# Designing a helical minibinder against protein transport protein S31

A surface that mixes hydrophobic side chains with amides and charges poses an awkward problem: a binder has to cover the nonpolar parts without stranding polar groups away from water. The helical site considered here, on protein transport protein S31 from Mortierellaceae, was such a surface. All structures and binding effects described below came from modelling, and none was measured in an experiment.

Target sequence (possibly a single domain): MGAVPSGMPQVLQQRPMTPAAPPTPPEPAKSRHPAGDRTHIPAAHKLIYTVLANELAIARQYAPPAAKRPLDDAEKKLNVLFDMLNNEEVSGPVVEQMLLLAQALQAKNYNTAYQIHLELHSTRTNEVSNWMTGVKRLIVDNAKIQQ

Starting binder: EEEEKGEDDNFEELVEDLIEDAKIFEDQMDDKELERLIERVQELLQRAKQQGFDPDAVQELQELLRRLQRKLQERQRQRQ

The binder had 80 residues, so every residue numbered above 100 belongs to the target. On the binder's first helix, D17 and D21 formed salt bridges with target K136, while F25 lay among Y110, N111, Y114, V140 and A143. Loop residue M29 and second-helix residue E33 also met the target. Each trial altered the best design so far, called the incumbent.

## The acidic side chains and the loop

Trial 1 combined D21->L and E33->K. D21 had hydrogen-bonded to target Y114 and paired with K136, while E33 had hydrogen-bonded to N111 and rested against Q115. The variant was predicted to bind far worse. It could not be placed reliably on the target, so the loss of those polar bonds was only a plausible cause.

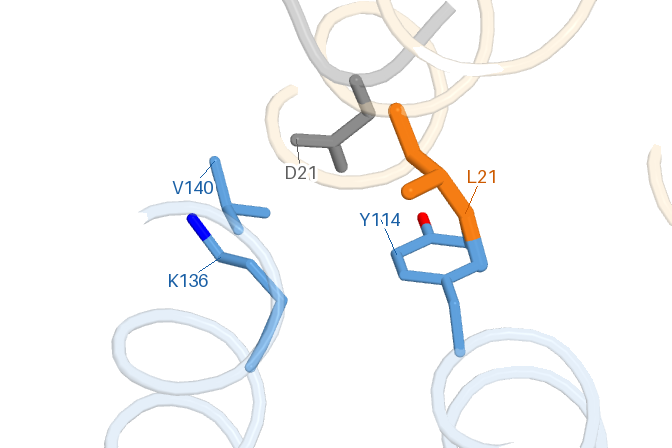
Binder D21->L beside target Y114, K136 and V140, with the old side chain gray, the new one orange and target residues blue. Here and below, any dashes link polar atoms that lie close in one sampled model; the text follows the consensus of the predictions, so the two can differ.

Trial 2 made D17->A and E33->D, changing partners of target K136 and N111, respectively. The modelled interaction got weaker. A17 only grazed K136, and although D33 kept the contacts of E33, binder Q28 lost its backbone hydrogen bond to N111. The missing salt bridge was a likely contributor.

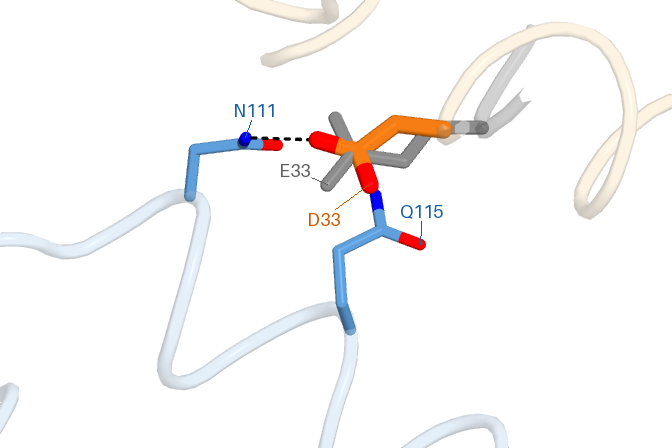
Binder E33->D with target N111 and Q115.

In trial 3, L18->N accompanied M29->L. L18 had brushed target Y114, and M29 had leaned on the same ring. The result was expected to be a much weaker binder. L29 still met Y114 and N18 skimmed K136, but the binder shifted and D21 lost its hydrogen bond to Y114. A polar residue at position 18 may have disturbed how the helix sat.

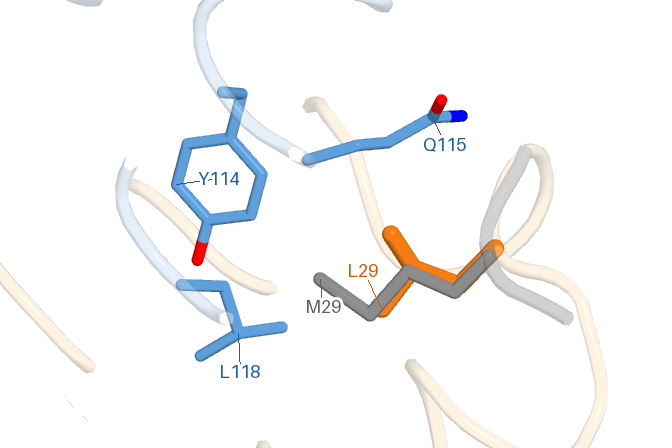
Binder M29->L near target Y114, Q115 and L118, with the old binder laid onto the new pose.

Trial 4 tested D17->E, lengthening a partner of target K136, and M29->R, putting a charge where methionine had touched Y114. The pair was predicted to be very harmful. No dependable binding arrangement emerged, leaving no contacts to explain the result.

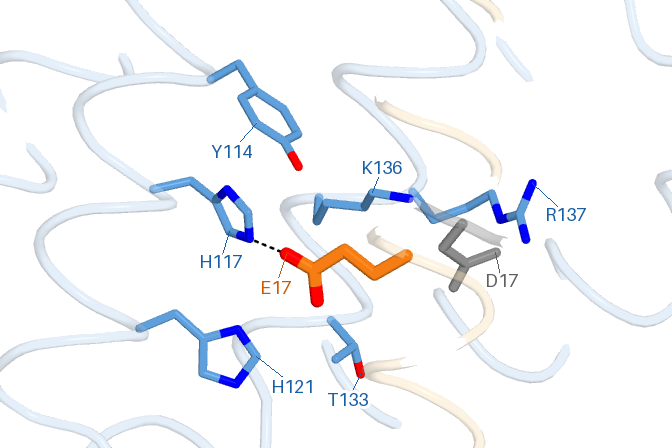
Binder D17->E among target residues including H117, H121 and K136.

## Around target Y114

Trial 5 introduced aromatic rings through D21->Y and I24->W. D21 had linked target Y114 and K136, and I24 had lain against K144 with a backbone hydrogen bond to Q147. The modelled interaction became much weaker, and the binder's position was uncertain. Added bulk, lost charge or both could have been responsible.

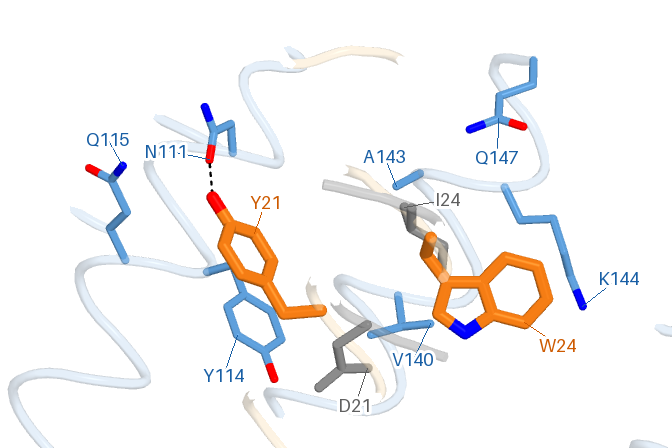
Binder D21->Y and I24->W near target Y114, V140, K144 and Q147.

Trial 6 paired L18->F with M29->L, at positions that had touched target Y114 lightly and firmly, respectively. This design was predicted to bind far worse. In a shifted pose, F18 settled against Y114 and L118 while L29 moved to N111, and binder Q28 and E33 lost their packing against N111 and Q115. The new aromatic contact apparently did not repay the rearrangement.

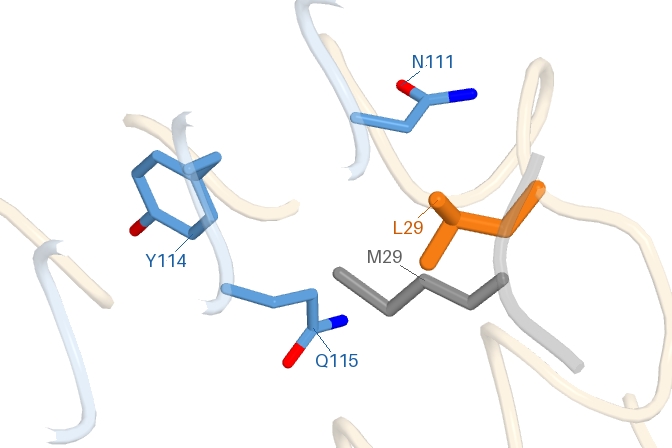
Binder M29->L with target N111, Y114 and Q115.

Trial 7 made D21->F and M29->L. Both original residues had contacted target Y114, and D21 had also paired with K136. A weaker binder was predicted. The pose moved, with F21 spreading across N111, Y114, Q115 and L118, and L29 meeting N111. Broad ring contact may have been a poor substitute for aspartate's polar bonds, though the loop change could also have contributed.

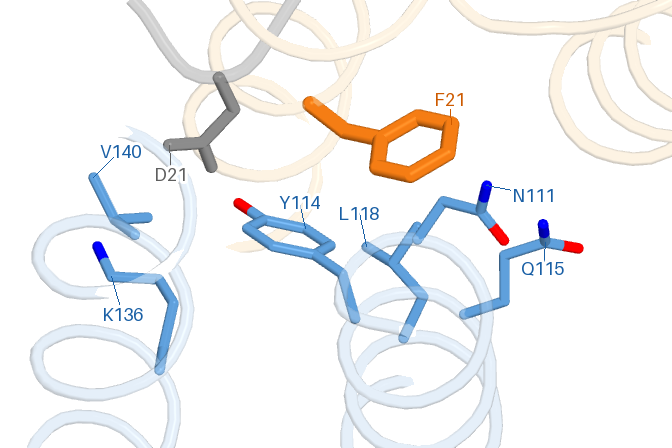
Binder D21->F near target N111, Y114, L118 and K136.

Trial 8 brought I24->V and F25->Q. I24 had contacted target K144 and Q147, and F25 had occupied the patch around Y110, Y114 and V140. The changes were predicted to be harmless but no improvement, so the incumbent stayed. V24 lost steady contact and Q25 kept only Y114, while the binder shifted to bring its E7 and N10 against N126. Those new contacts may have offset the loss of the ring.

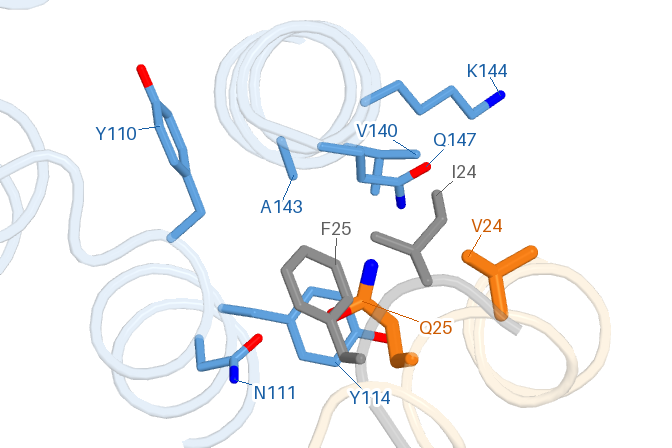
Binder F25->Q and I24->V near target Y110, Y114, V140 and K144.

## From target N111 toward H121

Trial 9 placed lysines on the second helix with E33->K and R36->K. E33 had engaged target N111 and Q115, whereas R36 had scarcely reached E119. The modelled interaction weakened sharply. K33 still lay against N111 and Q115, with a backbone hydrogen bond to the latter, and K36 grazed Q115. The bond to N111 was gone, probably because a lysine side chain cannot accept a hydrogen bond as glutamate does.

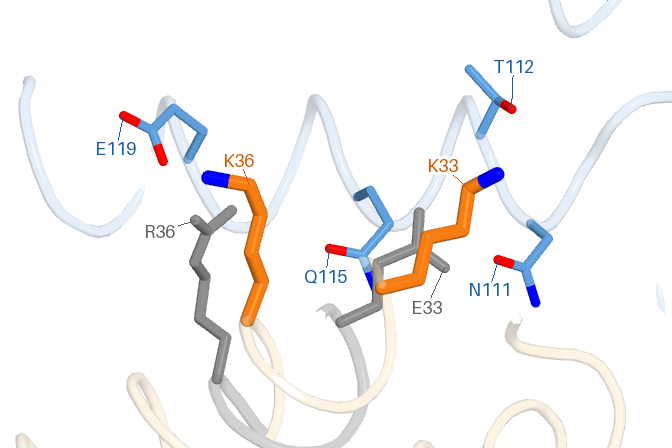
Binder E33->K and R36->K with target N111, T112, Q115 and E119.

Trial 10 combined D21->N, neutralizing a partner of target K136, with F25->L in the patch around Y110 and Y114. The variant was expected to be a far weaker binder. After a shift, N21 touched Y114 and V140 without the former hydrogen bond or salt bridge, and L25 touched only Y114. Asparagine is close to aspartate in size, which suggested that charge mattered, although neither change was tested alone.

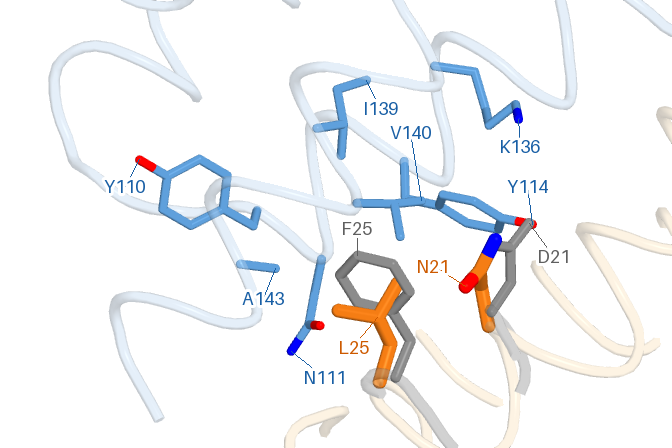
Binder F25->L and D21->N near target Y110, Y114, K136 and V140.

In trial 11, F25->I and M29->N replaced hydrophobic neighbors of target Y114. Together they were predicted to be highly harmful. The binder found no trustworthy placement, so any cost of a branched isoleucine or a more polar loop remained conjecture.

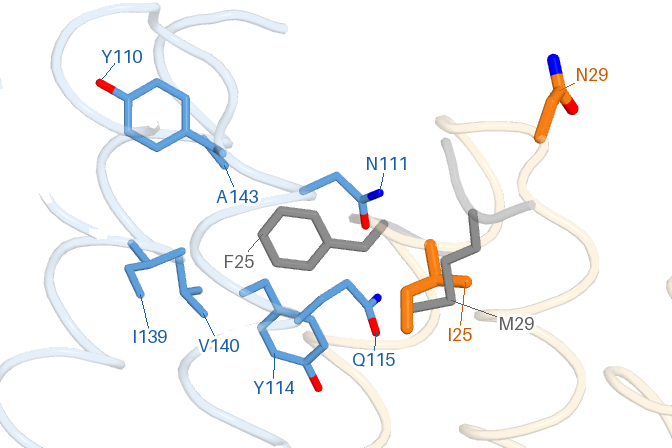
Binder F25->I and M29->N near target N111, Y114 and V140, with the variant laid onto the earlier pose.

Trial 12 tested L14->F, at a position without stable target contact, and E33->Q, beside target N111 and Q115. Predicted binding was about unchanged, and the incumbent was retained. The binder moved, with F14 reaching L118, H121 and S122, and Q33 hydrogen-bonding to T112 and, through backbone, Q115. D21 lost its hydrogen bond to Y114, so gains and losses may have cancelled.

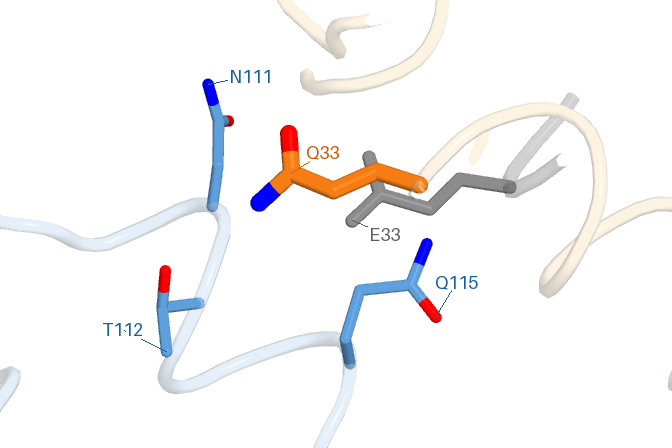
Binder E33->Q with target N111, T112 and Q115.

## The helix faces around target L118 and K136

Trial 13 made L18->I and R40->Q. L18 had lightly touched target Y114, and R40 had no lasting partner on the target. The modelled interaction got stronger, and this design became the incumbent. I18 made no steady contact and Q40 only brushed L118, so the contacts did not explain the gain. Altered packing within the binder or removal of a positive charge might have helped.

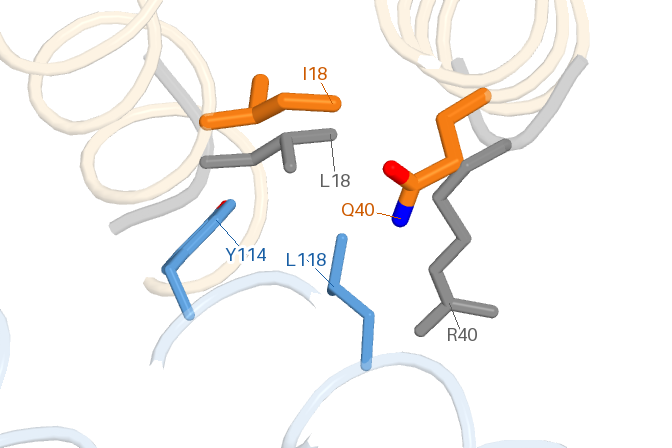
Binder R40->Q and L18->I with target Y114 and L118.

On that background, trial 14 added D17->A and E33->T, replacing the acids that had bonded to target K136 and N111. It was predicted to bind much worse. A17 left the interface, T33 touched N111 without a hydrogen bond, and a shift drew F25 away from Y110 and N111. As in trial 2, lost polar anchoring was a reasonable explanation.

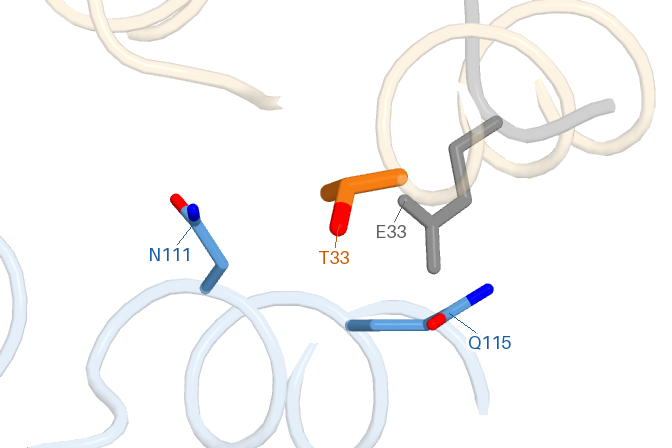
Binder E33->T with target N111 and Q115.

Trial 15 joined F25->L to V41->L. F25 had sat among target Y110, N111, Y114, V140 and A143, while V41 had made no consistent contact. The pair was predicted to be helpful and was carried forward with I18 and Q40. L25 retained only Y114 and L41 just reached L118, but the binder repositioned, bringing N10 against T125 and L14 against H121 and S122.

The benefit probably came from this new seating. F25->L had also appeared in trial 10, and the contrast pointed toward D21->N as the problem there, although the designs differed elsewhere too.

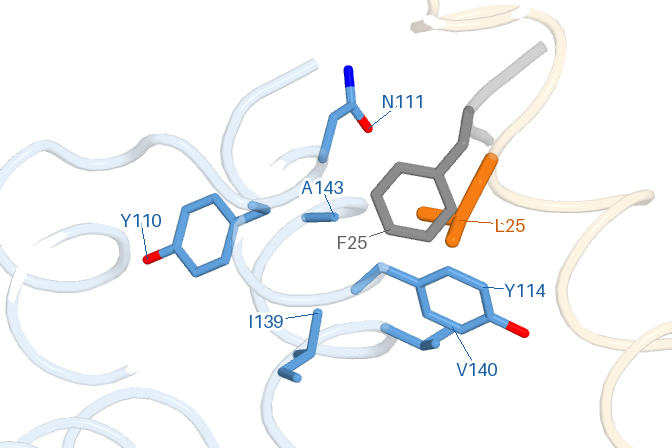
Binder F25->L near target Y110, Y114, V140 and A143.

Trial 16 introduced D17->W and M29->Q. In the new incumbent, D17 had both packed and paired with target K136, and M29 had rested on N111. A much weaker binder was expected, and its placement was unresolved. The result was consistent with a need for the salt bridge, the loop methionine or both.

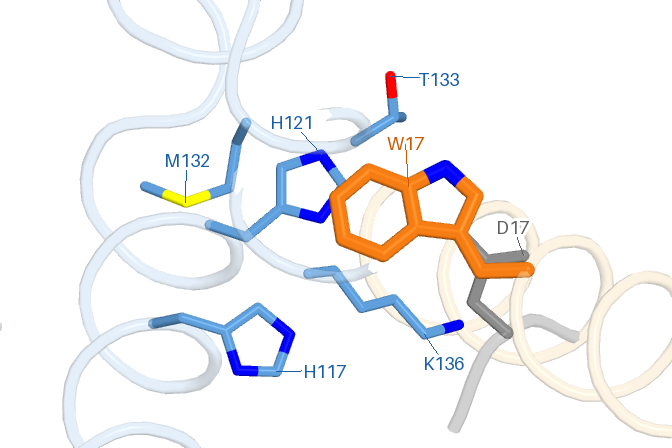
Binder D17->W near target H117, H121, T133 and K136.

Trial 17 made Q40->N and L44->F. Q40 had by now lain along target Q115 and L118, hydrogen-bonding to the Q115 backbone, and L44 had touched S122. The modelled interaction got weaker. N40 hydrogen-bonded to Q115 and E119 and F44 stayed on S122, but binder N10 and L14 lost their respective contacts with T125 and S122. The shorter amide or larger ring may have loosened the neighboring helix's fit.

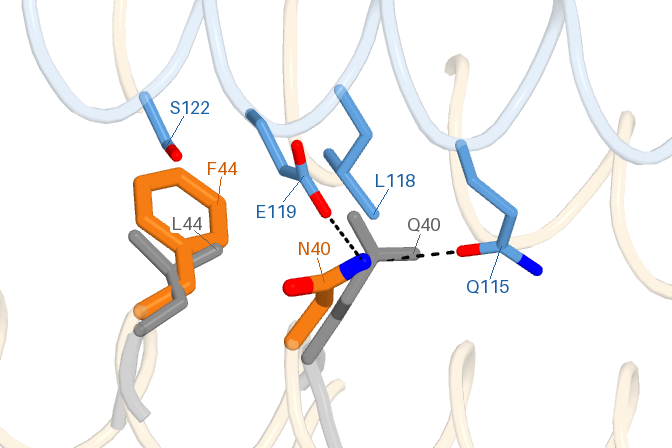
Binder Q40->N and L44->F with target Q115, L118, E119 and S122.

## The interface as a whole

The best design came from trial 15 and carried L18->I, F25->L, R40->Q and V41->L. It was predicted to bind far better than the starting design, with a confidently modelled interface.

Final sequence: EEEEKGEDDNFEELVEDIIEDAKILEDQMDDKELERLIEQLQELLQRAKQQGFDPDAVQELQELLRRLQRKLQERQRQRQ

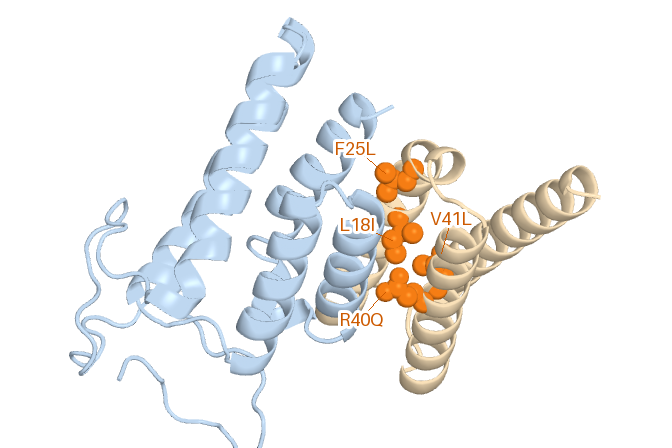
The final complex, with the target pale blue, the binder pale orange and side chains that differ from the start as orange spheres.

The predictions favored aspartates at binder positions 17 and 21, both paired with target K136, with D21 also hydrogen-bonding to Y114. They favored methionine at 29 and glutamate at 33 beside N111, although glutamine at 33 was tolerated alongside F14. Around these anchors they favored aliphatic side chains: L14 on H121 and S122, I18 on L118, I24 on V140 and K144, L25 on Y114, and L44 on S122. Glutamine at 40 suited Q115 and L118, and position 25 did not need an aromatic ring.

The predictions disfavored designs that replaced D17, D21 or M29, or put lysine at 33, even when new contacts appeared. Because changes always came in pairs, these preferences were inferred from recurring patterns rather than established one residue at a time.